The starting design is a 64-residue minibinder of three helices, set against a TlpA family protein disulfide reductase from Carboxylicivirga.

Target sequence: MKRMVLSLFVLTGFFTHAYSQQVEEVTVRQLLQRVNQQNDSVYVVNFWATWCGPCVEELPVFSADELHQNQKHLKVLLVSLDFKSQKEKTLIPFIRQKKMEQEVLLLNERNPNDWVDLIHPSWSGAIPATVIYKNSSSVFHEGELNLHELKELIKTIHH

Starting design: MLFERLLRILKEMPEFEGLSEEEAEDLILYIWLMTMGEELSEEATDEEAEEIMREYYEKFKEAQ

Predicted starting complex, target first:
């Protein structure tokens, strides 16, 4: 005689992922230390925020299969300028809802006058903005990129 | 420096008594990015800075 003990799992809390999604907070100097390493990696760094409409529209470009297909050492870093006070309420839920696959970092800086020029002297601070890094070289772009434009920008770092 | 000046101005405005220091820093960053640093330059008067902070605060609240 089989008695099925139906255990009612009240585990809906485990499916909500109540713990914080890991979003590393970085200063510009920490970011630069990471992307200026001498290795085979090509770093695609995109500066964005959840409140930036053009940035959000551009996000699929950085995860496109065509972008990653022939770039085994390509590493995308999506550096968010979202509000530090709203990391848990806004940024982390946005990442989860959009199912973002690329690594997201949160910029931990106070004064834009201290760090914007460290990224590139021509940068106005406007987002979206993209920098390609390889070893000691970098290429900067301010503004939206489509997939074709991003692939062309990446090609320029190899020269 | 300009950042500490802007924090001082913002802290003295009654409209912003409810903001934490972190939220105040976030507001200043938001305005800087939205204006490409032009509206909150060192050349702005305190009165001009206050007007810019009021103008962008509603957008800042909506962006959260």
């Amino acid at each position: 005689m089989k008695r099925m003990v139906l255990s009612l799992f009240v585990l809906t809390g485990f499916f909500t992922h109540a713990y914080s999604q890991q979003v590393e907070e970085v200063t510009v100097r920490q970011l630069l230390q990471r992307v200026n390493q001498q290795n085979d990696s090509v770093y695609v760094v995109n500066f964005w925020a959840t409140w930036c409409g053009p940035c959000v529209e551009e996000l699929p470009v950085f995860s496109a299969d065509e972008l990653h297909q022939n770039q085994k050492h390509l590493k995308v870093l999506l550096v968010s300028l979202d509000f530090k006070s709203q990391k848990e309420k806004t940024l982390i839920p946005f990442i989860r809802q959009k199912k973002m696959e690329q690594e997201v970092l949160l910029l931990n800086e106070r004064n834009p006058n201290d760090w914007v020029d460290l990224i590139h002297p021509s940068w106005s601070g406007a987002i979206p903005a993209t920098v390609i890094y390889k070893n000691s070289s970098s290429v900067f772009h301010e503004g939206e990129l489509n997939l074709h434009e991003l692939k062309e920008l990446i090609k320029t770092i190899h020269h | 420096m300009l950042f500490e000046r802007l924090l001082r101005i913002l802290k003295e405005m009654p409209e912003f008594e409810g903001l934490s220091e972190e939220e105040a820093e976030d507001l200043i960053l938001y305005i800087w990015l939205m204006t490409m640093g032009e509206e909150l330059s060192e050349e702005a008067t305190d009165e001009e800075a206050e007007e810019i902070m009021r103008e962008y605060y509603e957008k800042f609240k909506e962006a959260q």

The binder's second helix makes most of the contacts. Its Tyr30 and Leu33 lie against the target's Trp51, and its Leu29 and Trp32 against the target's Pro112, while Glu25 forms salt bridges with the target's Lys84 and Arg110. From the first helix, Phe3 reaches the target's Arg110 and Asn111; from the third, Phe60 reaches the target's Phe83. All structures and binding effects described here come from computation, not measurement.

## Mutant 1: F60K

The binder's Phe60, in the third helix, rests against the target's Phe83. The predicted consequence of F60K is weakened binding. The mutant cannot be placed on the target with confidence, so its contacts are unknown. A flexible, charged lysine is probably a poor substitute for a ring beside an aromatic partner. Phe60 stays.

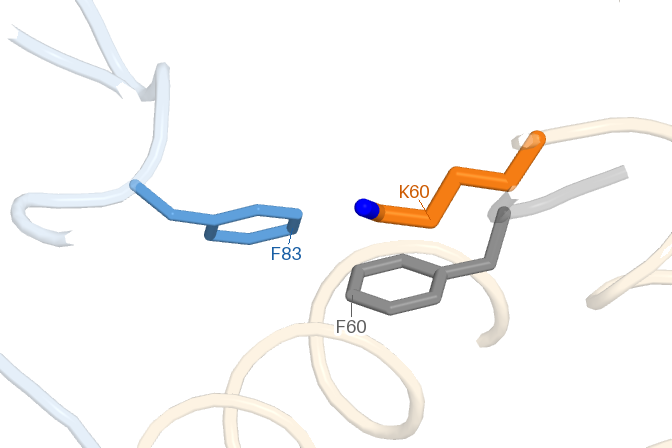
F60K beside the target's Phe83, with the old side chain in gray, the new one in orange and target residues in blue. In every panel, a dashed line is a polar contact in that particular model; the discussion ignores those that don't recur across predictions.

## Mutant 2: L33V

Leu33, in the binder's second helix, touches the target's Trp51 and Leu81. With L33V, the binder is predicted to bind the target more readily. Valine keeps Trp51 and meets Ile127 in place of Leu81, although the binder's Leu29 leaves the target's Pro112 and its Trp32 loses a hydrogen bond to Asn113. A shorter hydrophobic side chain may let the helix settle more comfortably here. This mutant becomes the running best.

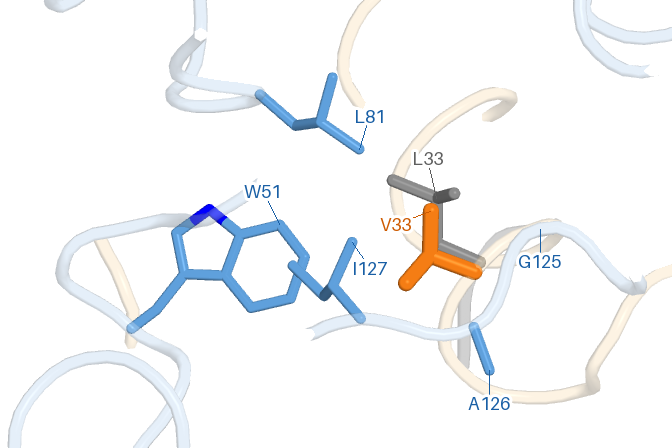
L33V among the target's Trp51, Leu81, Gly125, Ala126 and Ile127.

## Mutant 3: Y30M

One turn earlier, the binder's Tyr30 lies against the target's Trp51 and Phe83. The Y30M variant is expected to bind far more strongly than the running best. Methionine keeps both partners, and its flexible, sulfur-bearing chain may fit the two rings better than a rigid tyrosine does.

Other contacts shift too. The binder's Phe3 moves from the target's Arg110 to Pro112, Glu4 gains a hydrogen bond to Asn111, and Glu22 leaves Lys84 and Ser85 for a backbone hydrogen bond with Arg110. Y30M joins L33V in the running best.

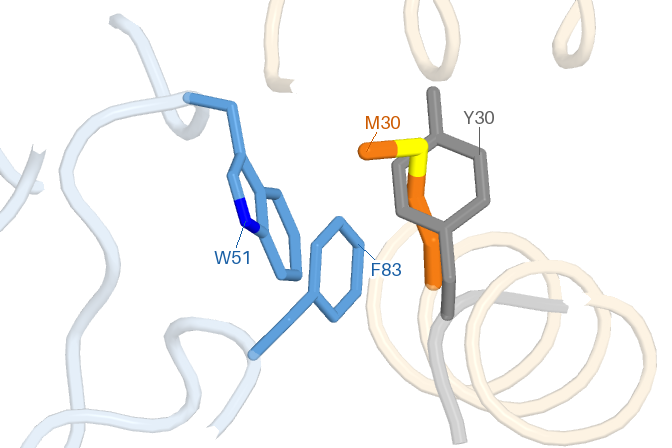
Y30M beside the target's Trp51 and Phe83.

## Mutant 4: L6I

Leu6, in the binder's first helix, has no lasting contact with the target. The computed consequence of L6I is weakened binding. Isoleucine makes no steady contact either, but the target's Arg110 loses its hydrogen bond with the binder's Glu22 and its salt bridge with Asp26. Branching next to the backbone may disturb the binder's own packing, with indirect effects at the interface. Leu6 stays.

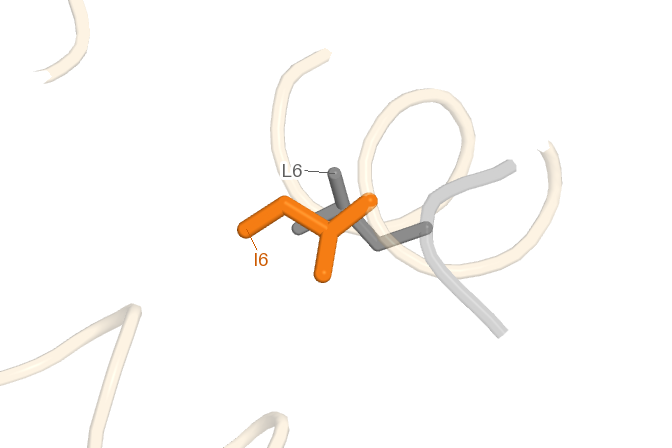
L6I, with no target residue near enough to be drawn.

## Mutant 5: L29F

In the running best, Leu29 of the second helix sits against the target's Pro112. Given L29F, the binder is expected to bind less readily. The new ring reaches the target's Leu81 and Trp115 as well as Pro112, and the binder's Met36 gains a backbone hydrogen bond to Ser124, but the bond between Glu22 and the target's Arg110 disappears. The extra bulk may displace the helix, so that touching more of the target does not mean fitting it better. Leu29 is kept.

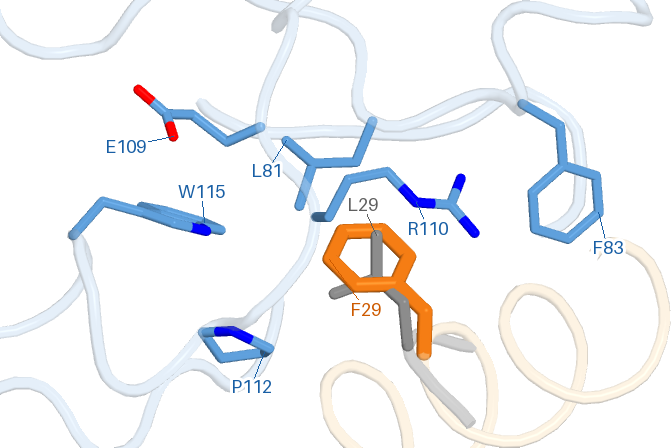
L29F near the target's Leu81, Phe83, Arg110, Pro112 and Trp115.

## Mutant 6: F3A

The binder's Phe3 covers the target's Asn111 and Pro112. The F3A variant is predicted to show weaker binding than the running best. Alanine only grazes that patch, and the binder's Glu4, Glu22 and Asp26 lose polar links to the target's Asn111 and Arg110. The ring probably both buries surface and steadies the neighboring contacts, which a methyl group is too small to do. Phe3 stays.

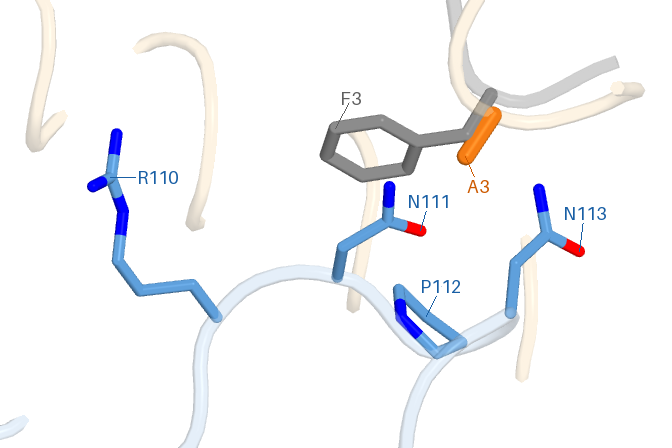
F3A opposite the target's Arg110, Asn111, Pro112 and Asn113.

## Mutant 7: Q64S

Gln64, the binder's last residue, only brushes the target's Phe83, Gln86 and Lys89. The predicted consequence of Q64S is preserved binding. Serine brushes the same residues just as lightly, suggesting that neither polar side chain contributes much at this edge. The change is not carried forward.

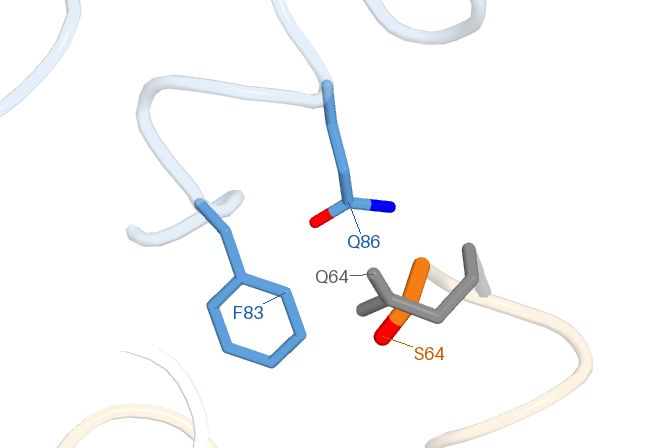
Q64S near the target's Phe83 and Gln86.

## Mutant 8: V33I

In the running best, the binder's Val33 nestles against the target's Trp51, Leu81 and Ile127, and shares a backbone-to-backbone hydrogen bond with Ile127. With V33I, the binder is predicted to bind far less readily. Isoleucine touches the same residues, but the backbone bond is gone. So are the links from the binder's Glu22 and Asp26 to the target's Arg110, and from Trp32 to the backbone of Ser124.

Leucine and isoleucine are each one carbon larger than valine, and each fares worse. The likely reason is limited room, with the larger side chains keeping the backbones from their best approach. Val33 stays.

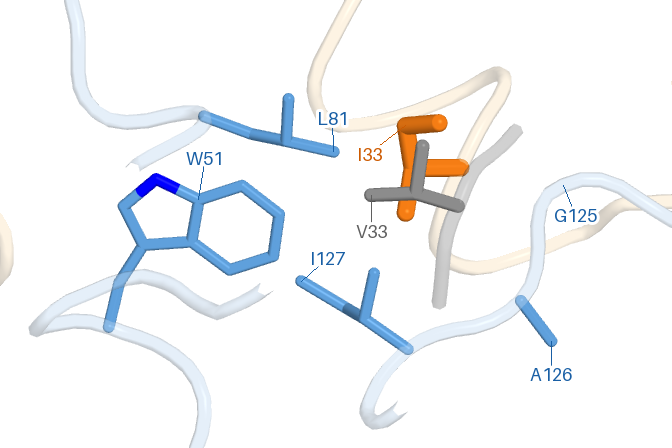
V33I among the target's Trp51, Leu81, Gly125, Ala126 and Ile127.

## Mutant 9: A49M

Ala49, in the binder's third helix, makes no steady contact with the target. The A49M variant is predicted to show stronger binding than the running best. Methionine also stays clear of the target, so the contacts do not explain the gain; better packing within the binder is one possibility. The running best now carries Y30M+L33V+A49M.

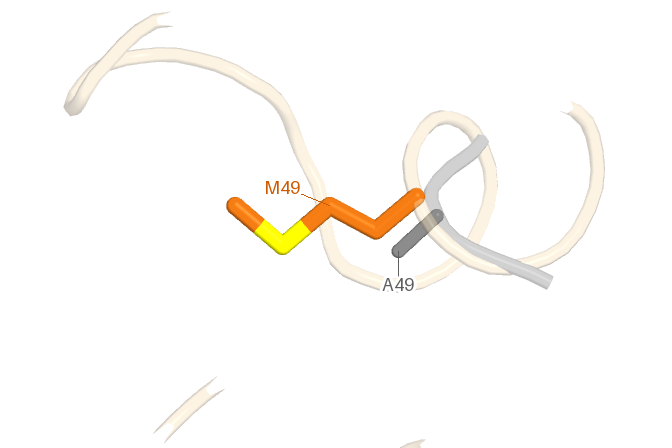
A49M, with no target residue near enough to be drawn.

## Mutant 10: M1W

Met1, at the binder's amino terminus, makes only glancing contact with the target's Asn113. The computed consequence of M1W is greatly weakened binding. Tryptophan touches Asn113 just as lightly, and the binder's Glu4 loses its hydrogen bond to the target's Asn111. A broad, rigid ring may be awkward here, though these contacts hardly account for so large a drop. Met1 stays.

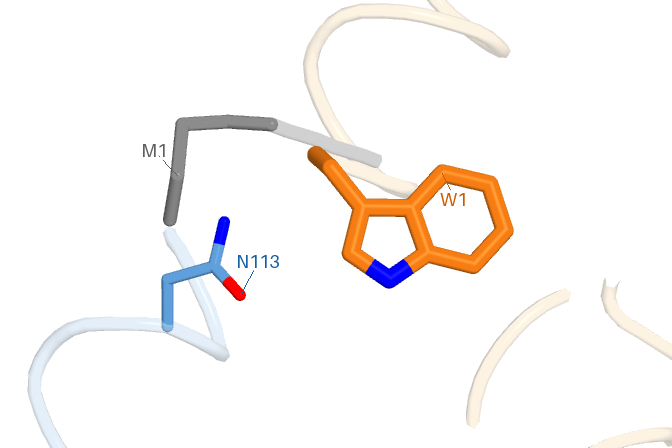
M1W near the target's Asn113.

## Mutant 11: L6I

The binder's Leu6, still without a steady target contact, is changed again, now with Met49 present. Given L6I, the binder is expected to bind less readily. Isoleucine remains away from the target, and this time the lost contact is between the binder's Ala63 and the target's Trp51. The same outcome with different losses suggests a cause within the binder's fold more than any one interface bond. Leu6 is kept.

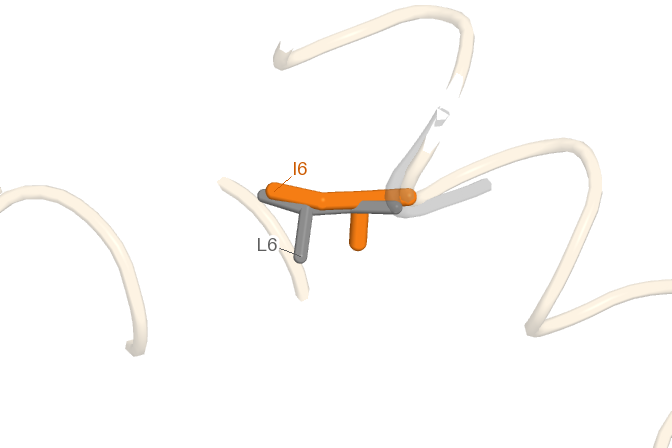
L6I in the binder carrying Met49, with no target residue near enough to be drawn.

## Mutant 12: M1D

The binder's Met1 lightly touches the target's Asn113. The M1D variant is expected to bind on par with the running best. Aspartate forms hydrogen bonds with the target's Asn111 and Asn113, and the binder's Phe3 gains contact with Arg110, but Glu4 loses its bond to Asn111 and Leu29 leaves Pro112. Gains and losses may cancel, and exposed hydrogen bonds often add little because water competes for them. The change is not kept.

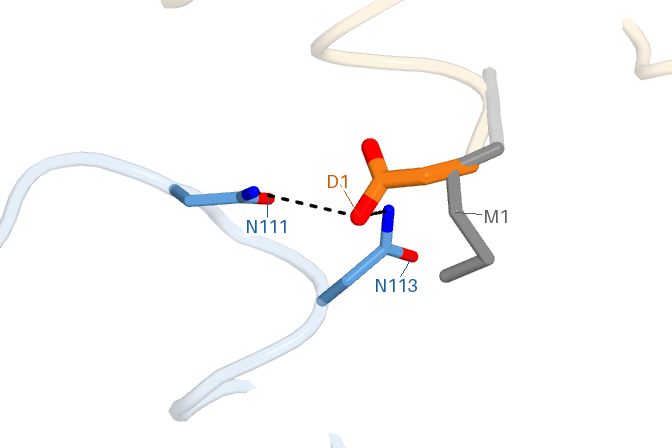
M1D beside the target's Asn111 and Asn113.

## Mutant 13: M1R

Here the binder's Met1, at the fringe of the target's Asn113, gives way to a positive charge. The predicted consequence of M1R is preserved binding. Arginine only skims Asn113, and its long, flexible chain can probably remain in solvent. Neither sign of charge appears to matter much here, and Met1 stays.

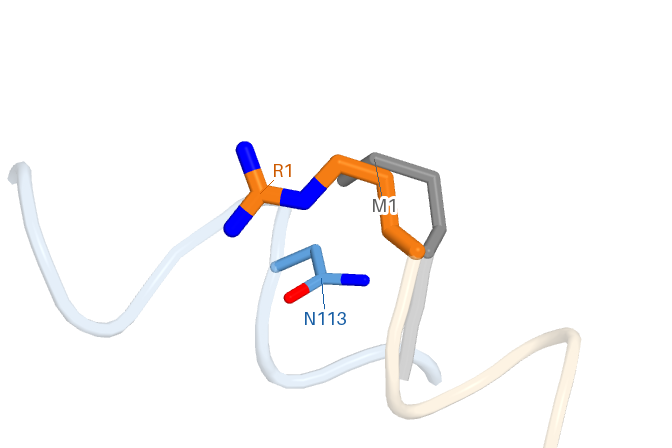
M1R near the target's Asn113.

## Mutant 14: M1A

This change trims the binder's Met1, which grazes the target's Asn113, to a methyl group. With M1A, the binder is expected to bind as before. Alanine keeps the same faint contact, suggesting that methionine's side chain adds little. The running best is unchanged.

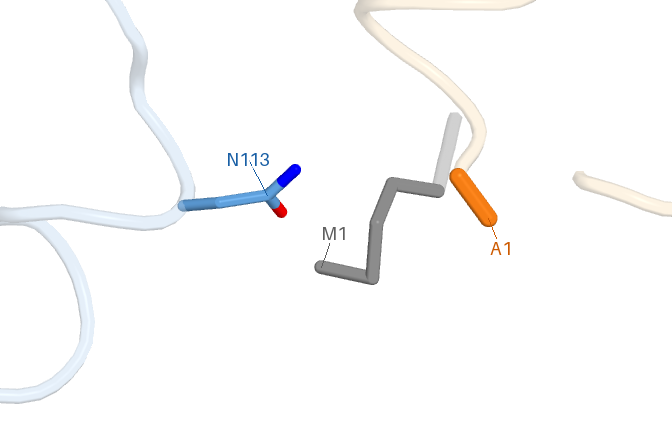
M1A near the target's Asn113.

## Mutant 15: L2V

Leu2, in the binder's first helix, also just grazes the target's Asn113. The L2V variant is predicted to show binding on par with the running best. Valine has no steady target contact, while the binder's Glu4 gains a hydrogen bond to Asn113. Leucine's contact was probably too marginal to be missed. The change is not carried forward.

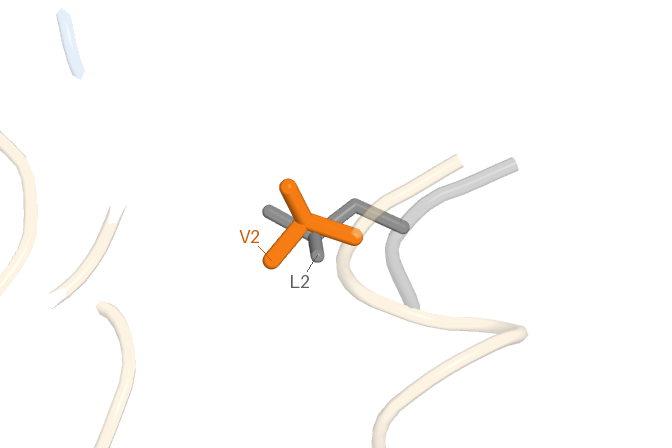
L2V, with no target residue near enough to be drawn.

## Mutant 16: W32V

Trp32, in the binder's second helix, lies across the target's Pro112 and Gly125 and forms a hydrogen bond to the backbone of Ser124. The computed consequence of W32V is weakened binding. Valine retains only a faint touch on Pro112, and a new salt bridge between the binder's Glu22 and the target's Arg110 does not make up the loss. The site probably needs the indole's broad face and its hydrogen bond donor, and valine offers neither. Trp32 stays.

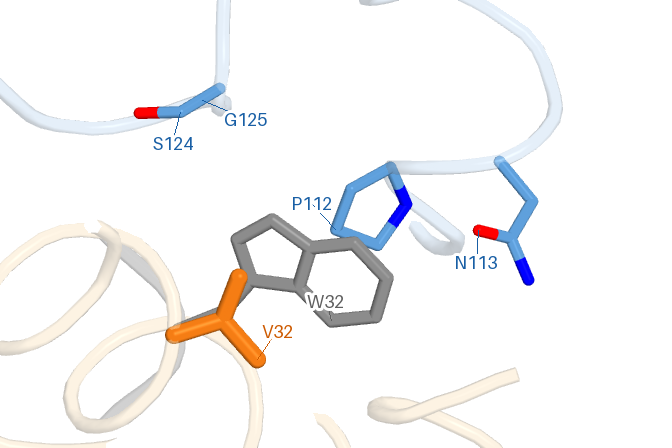
W32V opposite the target's Pro112, Asn113, Ser124 and Gly125.

## The resulting design

The best design overall is Y30M+L33V+A49M. It has a confidently modelled interface and is predicted to bind far more strongly than the starting design.

Final design: MLFERLLRILKEMPEFEGLSEEEAEDLILMIWVMTMGEELSEEATDEEMEEIMREYYEKFKEAQ

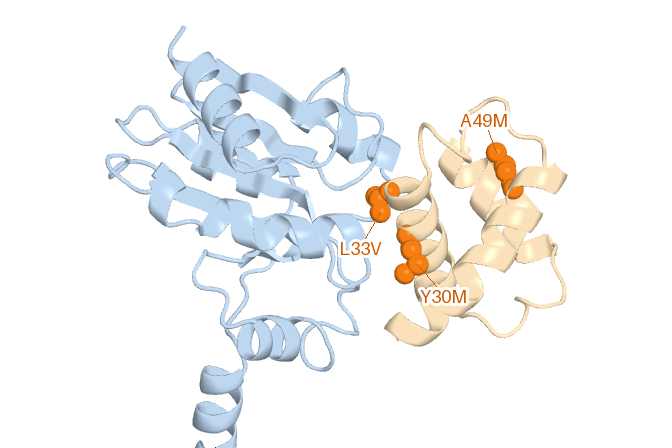
The whole final complex, with the target in pale blue, the binder in pale orange and the side chains changed by Y30M+L33V+A49M as orange spheres.

## What this target wants

The predictions favor a helix with closely fitted hydrophobic side chains on the target's Trp51, Leu81, Phe83 and Ile127. Binder position 30 does best with flexible methionine and position 33 with compact valine, which allows a backbone hydrogen bond to Ile127. Position 29, against the target's Pro112, prefers leucine to phenylalanine.

Around this center, the predictions favor keeping the binder's aromatic residues: Phe3 on the target's Asn111 and Pro112, Trp32 on Pro112 and Gly125, and Phe60 on Phe83. The binder's Glu22, Glu25 and Asp26 supply polar links to the target's Arg110, although their importance is not tested directly. Away from the interface, Leu6 and Met49 are preferred, perhaps for the sake of the fold.

Binder positions 1, 2 and 64 tolerate the changes tried, apart from tryptophan at position 1. Beyond that ring, the predictions argue against extra bulk at 29 and 33, small side chains at 3 and 32, isoleucine at 6 and lysine at 60.